# Reshaping a minibinder for a SnoaL-like protein

A tryptophan sits beside a glycine on one helix of our target, a SnoaL-like domain-containing protein from Pseudomonadota. What should a 65-residue minibinder place against this site?

Target sequence: MLRSTLAAAALLATPAMAEIAGDPVTADTLLDRTEMIRIADALDAAVDAQDWPAARALFTDEIYVDFTSLVGGEPATIPADGLIAGWSANLTGEKSSFHLRGNHRISFDGADAALMQSHGYAWNQMPSGALEENGGNPMWEVWGTYTHSFTRTEDGWLVSAMTFTATAERGNDYVRNTPGS

Starting binder: DEMSEEELIKKAKKMLYQLLFGGGPNVDDADIDELIEEAEKFLDGNPDSEEIKILLEMLKVFRDN

The predicted pose of the binder on its target:
Amino acid sequence: MLRSTLAAAALLATPAMAEIAGDPVTADTLLDRTEMIRIADALDAAVDAQDWPAARALFTDEIYVDFTSLVGGEPATIPADGLIAGWSANLTGEKSSFHLRGNHRISFDGADAALMQSHGYAWNQMPSGALEENGGNPMWEVWGTYTHSFTRTEDGWLVSAMTFTATAERGNDYVRNTPGS
Amino acid sequence: DEMSEEELIKKAKKMLYQLLFGGGPNVDDADIDELIEEAEKFLDGNPDSEEIKILLEMLKVFRDN
């Protein structure tokens, strides 16, 4: 079986810096739209619960990641296990997180690929006792736009790309950057 | 001095976080190359360490692209 993975990834893995309006809803897309929203919500819930097997299960084996608006550097296509390894090294122990998304706009590219933009808000928090000499504030917060690319696979829809465009942040950068105890 | 497996895993995962999601000082190519060298040295003596092999492959993505 020939898989056109490269074409689908290239079309939907390229992050859109511009806002999309999304496609009009039709009967043919209702279940797919509902499932995509469910998956992104489950991902945020899994991350906030530090349930890394649950989070991993929602990604394709390789994923394009672009958080360079927040952190600089270059976007990368990596194994999803690498994404989870990096994420879990920071959000661990008594460090907690919260993610909230809304304003979903979904655009389909054929039957097996789609892109969803949403507005997001997140915070990280550390126990206050560790912070006296490192800014004092136990919180870091961020607002921005997520773009999730979805690819329909033999296992259903999975996230194949994730881009975050930060528009505002506040609080203590030490909290964002420092692994939990 | 040689790092333990646990220390190397922790350092590699921290660097992956910084490359993907972190802020603060840039992780430059020399920092990545140094960690790759440390991981390769560890694997020469410990060829069955699957977690280090996986982390090494992931770090190399940031050097080849």

Every structure here is computed, and every verdict on binding comes from a prediction rather than a measurement. Each design makes replacements in the reference, our best binder so far, and only improvements carry forward.

## p.Lys13His and p.Tyr17Phe

In binder helix 1, Lys13 touches target Ala85, while Tyr17 meets target Gly86 and hydrogen-bonds to Asn90 and the Arg176 backbone. With both replaced, does the binder hold on differently?

Yes, it is predicted to hold better, and becomes the reference. The packing persists without those hydrogen bonds, suggesting they are dispensable, though neither replacement earns individual credit.

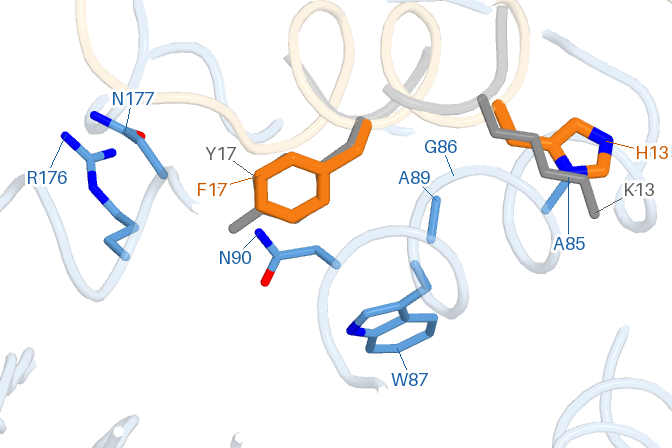
Here p.Lys13His and p.Tyr17Phe appear with old side chains gray, new ones orange, and target residues, including Ala85, Gly86 and Asn90, blue. Throughout, dashed lines are the polar contacts of just the one model drawn; the description keeps to bonds found in a majority of the models.

## p.Phe17Asn and p.Asn65Val

Binder Phe17 rests on target Gly86 and Asn90; the binder's terminal Asn65 grazes target Glu74. Should these replacements raise or lower binding?

Lower it sharply, the prediction says. No reliable bound arrangement emerges, perhaps because asparagine cannot cover the exposed backbone at glycine as a ring does.

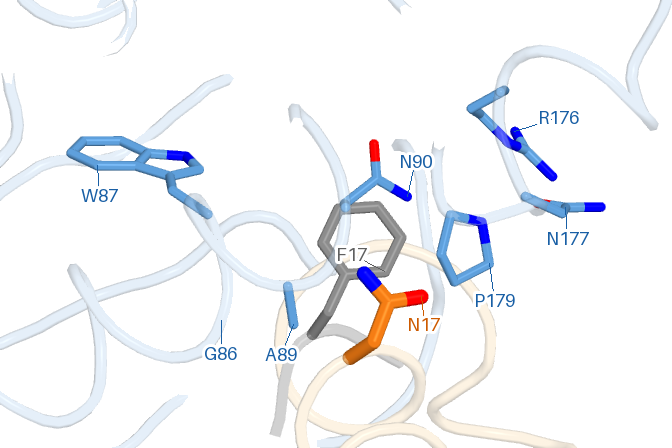
The p.Phe17Asn replacement appears beside target Gly86 and Asn90.

## p.Lys14Met, p.Leu16Asp, p.Leu20Val and p.Gly23Ser

Binder Lys14 brushes target Ala89, and Leu16 skims target Gly82, Ala85 and Gly86. Leu20 contacts target Val65, Ile78 and Leu83, while Gly23's backbone hydrogen-bonds to target Asn177. Would replacing all four help or hurt?

Hurt badly, by prediction, leaving no dependable placement. Adding charge beside a shrunken hydrophobic contact could be responsible.

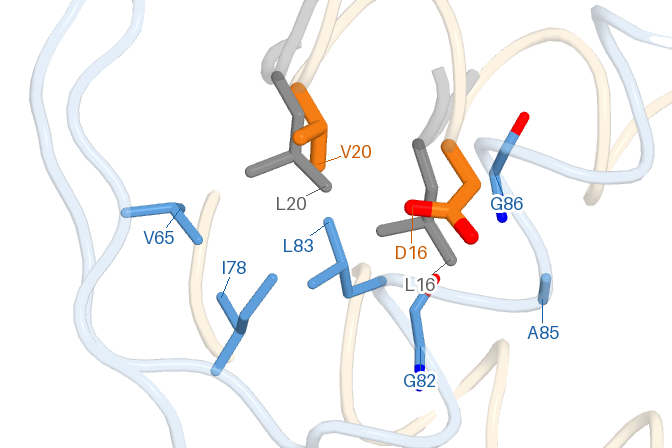
Target Ile78, Gly82 and Leu83 accompany p.Leu20Val and p.Leu16Asp.

## p.Met58Ala

Met58, in binder helix 3, lies against target Pro79 and Gly82. If we swap in alanine, does the grip change?

Yes, the predicted grip is far better, and we keep the replacement. Ala58 retains target Pro79, while binder Leu16, Phe17 and Ile54 gain contacts with target Gly82, Pro179 and Asp81, respectively. Removing bulk probably lets both helices settle closer.

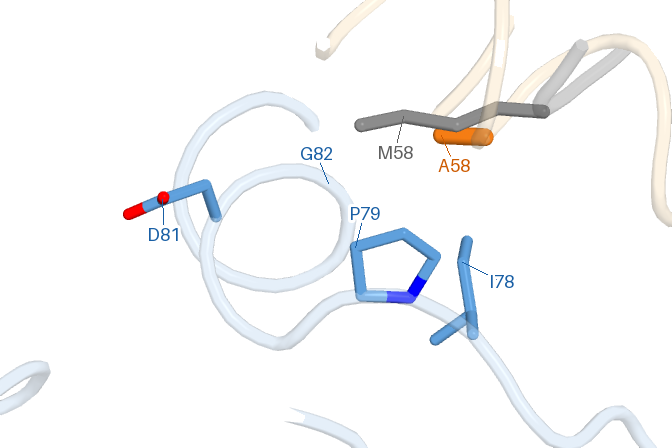
The p.Met58Ala replacement appears with target Pro79 and Gly82.

## p.Lys14Leu, p.Gly22Ile, p.Val61Ile and p.Phe62Leu

Binder Lys14 grazes target Ala89, and Gly22 skims target Val71, Arg176 and Asn177. Val61 and Phe62 share target Ile78, with Phe62 also reaching Ala76. Should binding rise or fall?

Rise, by prediction, so all four enter the reference. Leu14 reaches target Pro179, Ile22 meets target Asn177, and Ile61 and Leu62 keep Ile78. Target Pro79 trades binder Ala58 for Ile54, and binder Asn65 engages target Glu74 and Pro75. Broader nonpolar coverage may explain the shared gain.

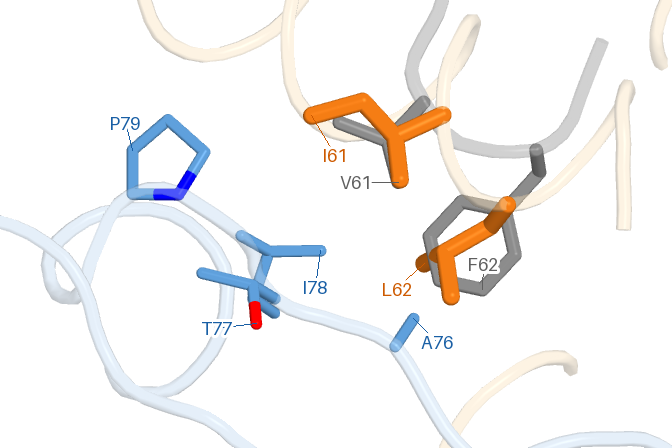
Target Ala76 and Ile78 accompany p.Val61Ile and p.Phe62Leu.

## p.Leu20Trp and p.Glu57Leu

Binder Leu20 nestles against target Ile78 and Leu83; Glu57 touches target Pro79 near the like-charged target Glu62. Would this pair help or hurt?

Hurt greatly, the calculation suggests. Leu57 keeps Pro79, and Trp20 adds target Val65, Phe67 and Ala76. Touching more need not mean fitting better: tryptophan may be too bulky.

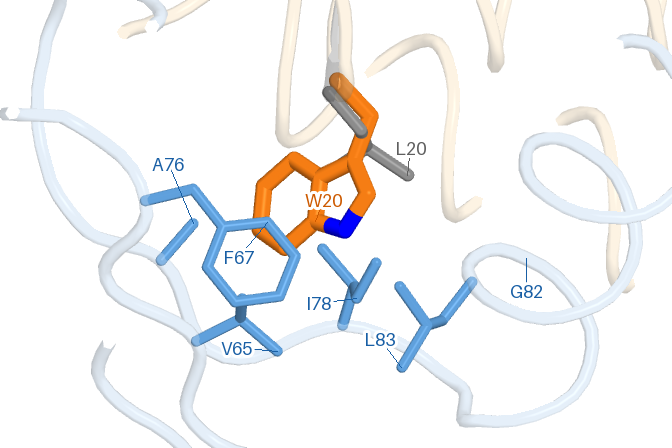
The p.Leu20Trp replacement appears among target Phe67, Ile78 and Leu83.

## p.Leu16Ile and p.Leu62Phe

Binder Leu16 covers target Gly82, and Leu62 meets target Ile78. Does this design hold on differently?

Yes, its predicted hold weakens. Phe62 keeps Ile78, while Ile16 shifts to target Gly86; branching near the backbone may fit less well.

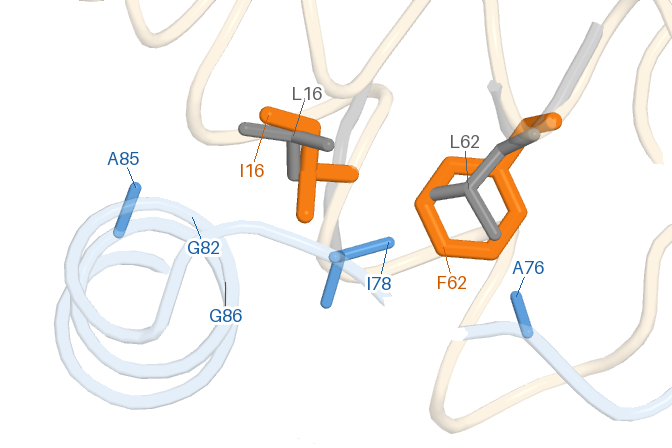
Target Ile78, Gly82 and Gly86 accompany p.Leu16Ile and p.Leu62Phe.

## p.Leu59Val

Leu59, in binder helix 3, makes no lasting target contact. Should valine raise or lower binding?

Neither; predicted binding is about the same, and the reference stays. Valine makes no stable contact either, which probably explains it.

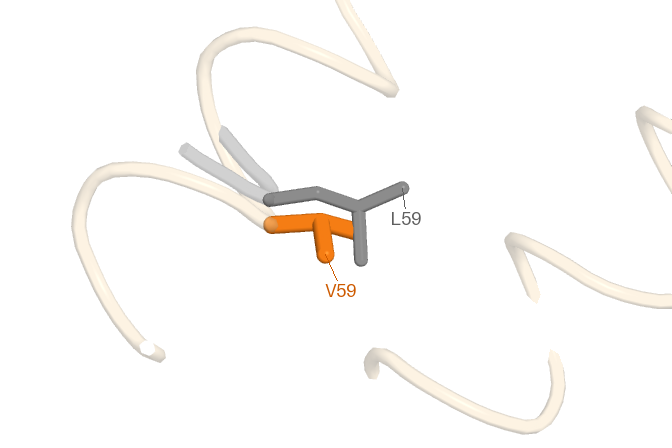
The p.Leu59Val replacement appears with no target residue nearby.

## p.Phe17Arg and p.Glu57Met

Binder Phe17 now spans target Gly86, Asn90, Asn177 and Pro179; Glu57 adjoins target Pro79. Would these replacements help or hurt?

Hurt severely, by prediction, with no convincing complex. Charged, flexible arginine is plausibly a poor substitute for the ring.

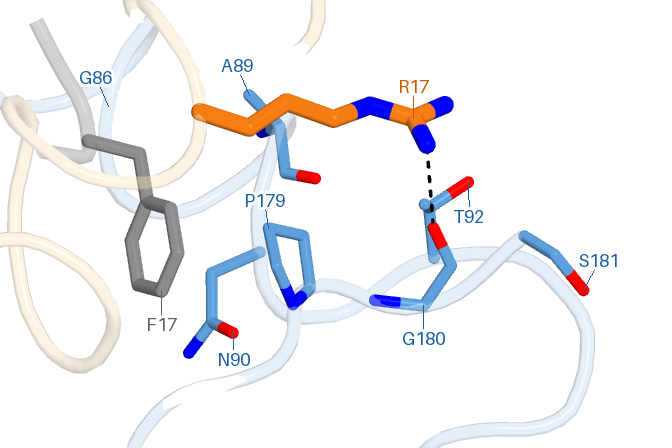
Target Gly86, Asn90 and Pro179 accompany p.Phe17Arg.

## p.Leu16Ile, p.Phe17Tyr, p.Ile54Val and p.Leu55Ala

Binder Leu16 and Phe17 cover the target helix at Gly82 and Gly86; Ile54 touches target Pro79, and Leu55 brushes target Ala85. Does replacing them alter the hold?

Yes, the modelled hold is far weaker. Ile16 moves to target Gly86, Val54 moves to target Asp81, and binder Phe21 loses Gly86. Tyr17 hydrogen-bonds to target Asn90, and Ile22's backbone to target Arg176, but these apparently cannot offset the shifted packing.

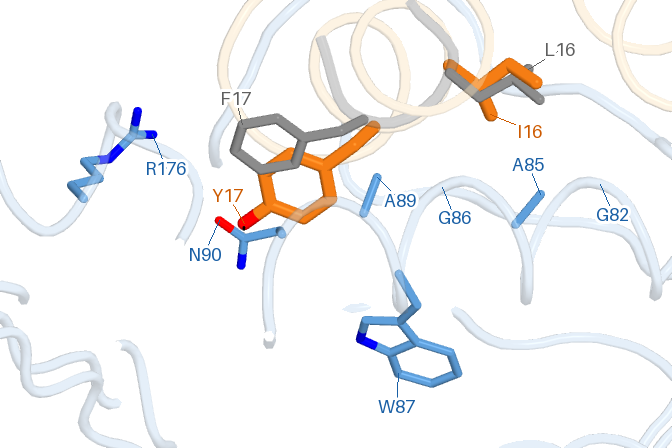
Target Gly82, Gly86 and Asn90 accompany p.Phe17Tyr and p.Leu16Ile.

## p.Leu20Ser and p.Leu55Ile

Binder Leu20 contacts target Ile78 and Leu83, while Leu55 just reaches target Ala85. Should binding go up or down?

Far down, by prediction, with no trustworthy placement. Small, polar serine probably leaves that hydrophobic patch unfilled.

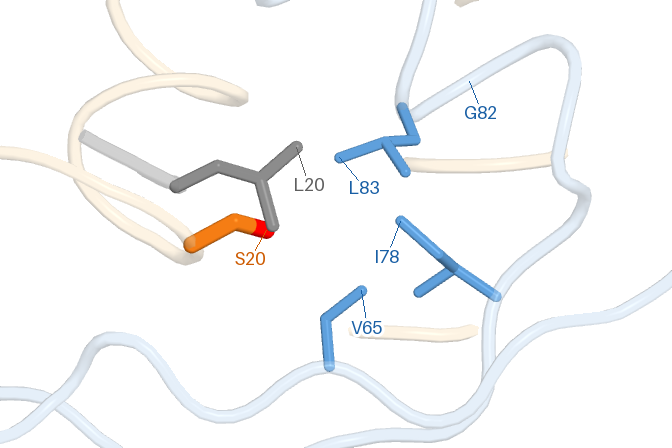
The p.Leu20Ser replacement appears beside target Ile78 and Leu83.

## p.Asn65Leu

Binder Asn65 touches target Glu74 and hydrogen-bonds to the target's Pro75 backbone. Would leucine help or hurt?

Neither, really, in the prediction, so asparagine stays. Leu65 keeps Glu74 and adds target Ala76, perhaps balancing the lost bond.

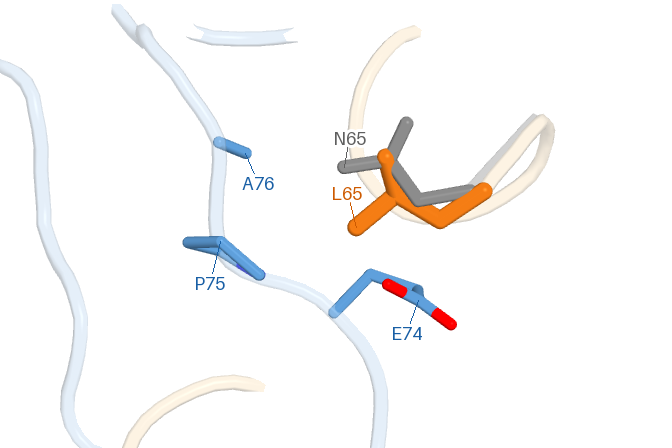
Target Glu74, Pro75 and Ala76 accompany p.Asn65Leu.

## p.Leu14Ile and p.Phe21Tyr

Binder Leu14 meets target Pro179; Phe21 sits among target Phe67, Leu83, Gly86 and Trp87. Does this pair change the grip?

Yes, it is predicted to loosen greatly. Ile14 loses Pro179, and Tyr21 keeps only Phe67 and Trp87. A hydroxyl may be costly in this nonpolar setting, though either replacement could contribute.

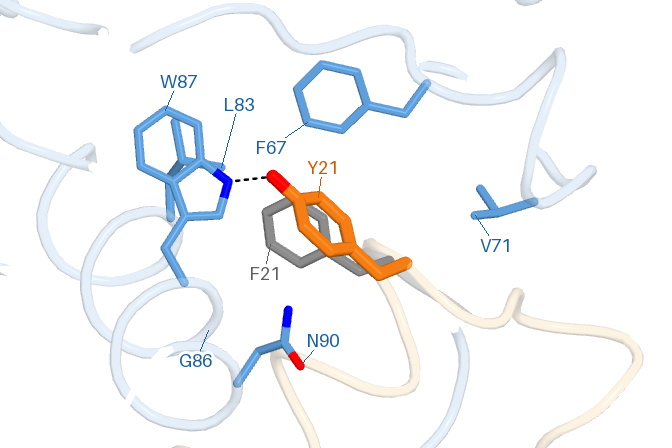
The p.Phe21Tyr replacement appears among target Phe67, Leu83 and Trp87.

## p.Phe17Glu

Binder Phe17 bridges target Gly86 and Asn90 to Asn177 and Pro179. Should glutamate raise or lower binding?

Lower it steeply, the calculation says. Glu17 stays on the target helix and hydrogen-bonds to Asn90, but loses Asn177 and Pro179. This lone replacement suggests that a broad nonpolar face matters more here than a hydrogen bond.

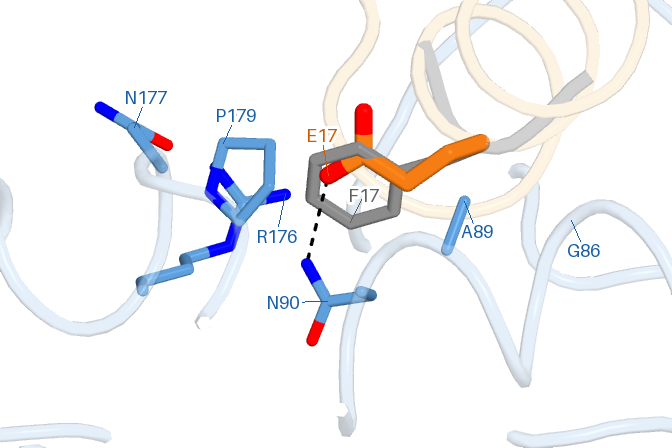
Target Asn90, Asn177 and Pro179 accompany p.Phe17Glu.

## p.Ile61Tyr and p.Asn65Leu

Binder Ile61 leans on target Ile78, and Asn65 engages target Glu74 and Pro75. Would these replacements help or hurt?

Hurt considerably, by prediction. Since p.Asn65Leu alone is neutral, tyrosine is the likely cause. It still touches Ile78, so the contacts leave the loss unexplained.

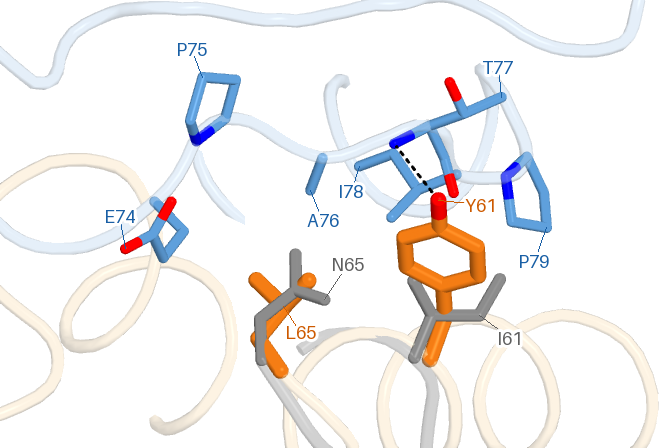
Target Glu74, Ala76 and Ile78 accompany p.Ile61Tyr and p.Asn65Leu.

## p.Leu16Tyr and p.Ile22Asn

Binder Leu16 rests on target Gly82, and Ile22 on target Asn177. With both swapped, is the hold any different?

Yes, it is computed to be far weaker, with no reliable arrangement. Tyrosine may crowd the target helix, or asparagine may sacrifice useful packing.

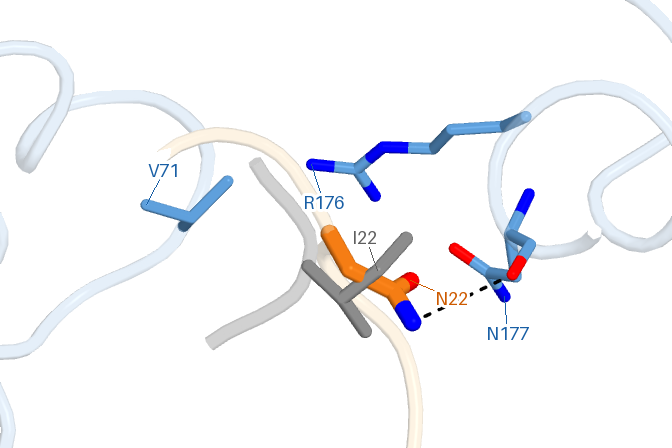
The p.Ile22Asn replacement appears with target Val71, Arg176 and Asn177.

## p.Leu14Ala, p.Leu20Val, p.Glu57Val and p.Ala58Ser

Binder Leu14 touches target Pro179, Leu20 meets target Ile78 and Leu83, and Glu57 contacts target Pro79, which Ala58 grazes. Should binding rise or fall?

Fall, the prediction says. Ala14 loses Pro179, and Val20 exchanges its partners for target Phe67, while Val57 and Ser58 preserve similar packing. Shorter reach from helix 1 is a plausible cause.

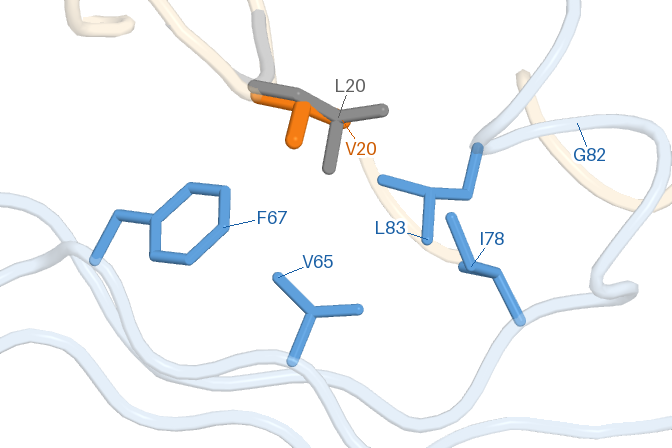
Target Phe67, Ile78 and Leu83 accompany p.Leu20Val.

## p.Leu16Phe, p.Leu55Lys, p.Glu57Ala and p.Asn65Phe

Binder Leu16, Glu57 and Asn65 contact target Gly82, Pro79 and Glu74, respectively; Leu55 skims target Ala85. Would this set help or hurt?

Hurt heavily, by prediction. Phe16 adds Ala85, Phe65 trades a hydrogen bond for target Ala76, and binder Ala58 regains Pro79, but Lys55 and Ala57 make no lasting contact. Crowding at binder position 16 is one possible cause.

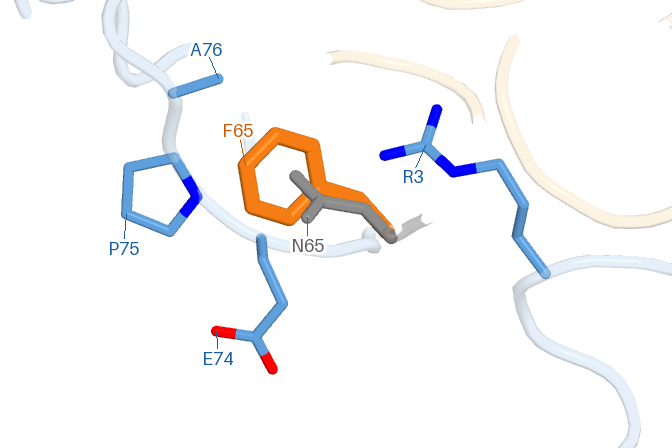
The p.Asn65Phe replacement appears beside target Glu74, Pro75 and Ala76.

## What does this target want?

The best design, predicted to bind far better than the start, carries p.Lys13His, p.Lys14Leu, p.Tyr17Phe, p.Gly22Ile, p.Met58Ala, p.Val61Ile and p.Phe62Leu.

Final binder: DEMSEEELIKKAHLMLFQLLFIGGPNVDDADIDELIEEAEKFLDGNPDSEEIKILLEALKILRDN

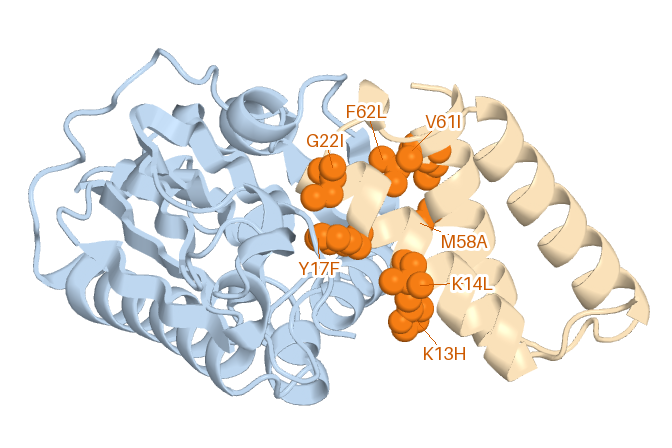
The final complex shows the target pale blue, the binder pale orange, and replaced side chains as orange spheres.

The predictions favor a closely fitted nonpolar face on binder helix 1: Phe17 over target Gly86 and Asn90, Leu20 against target Ile78 and Leu83, and Phe21 beside target Phe67 and Trp87. Around these, binder Leu14, Leu16 and Ile22 reach target Pro179, Gly82 and Asn177. On helix 3, they favor a small alanine at 58 and aliphatic side chains at 61 and 62 against target Ile78, while positions 59 and 65 tolerate some change.

They disfavor designs with polar or charged groups at binder positions 17, 20 or 21, a larger or smaller residue at 20, or extra bulk at 16, 58 or 61. Single replacements support the preferences at 17 and 58; the others are inferred from combinations and are less certain.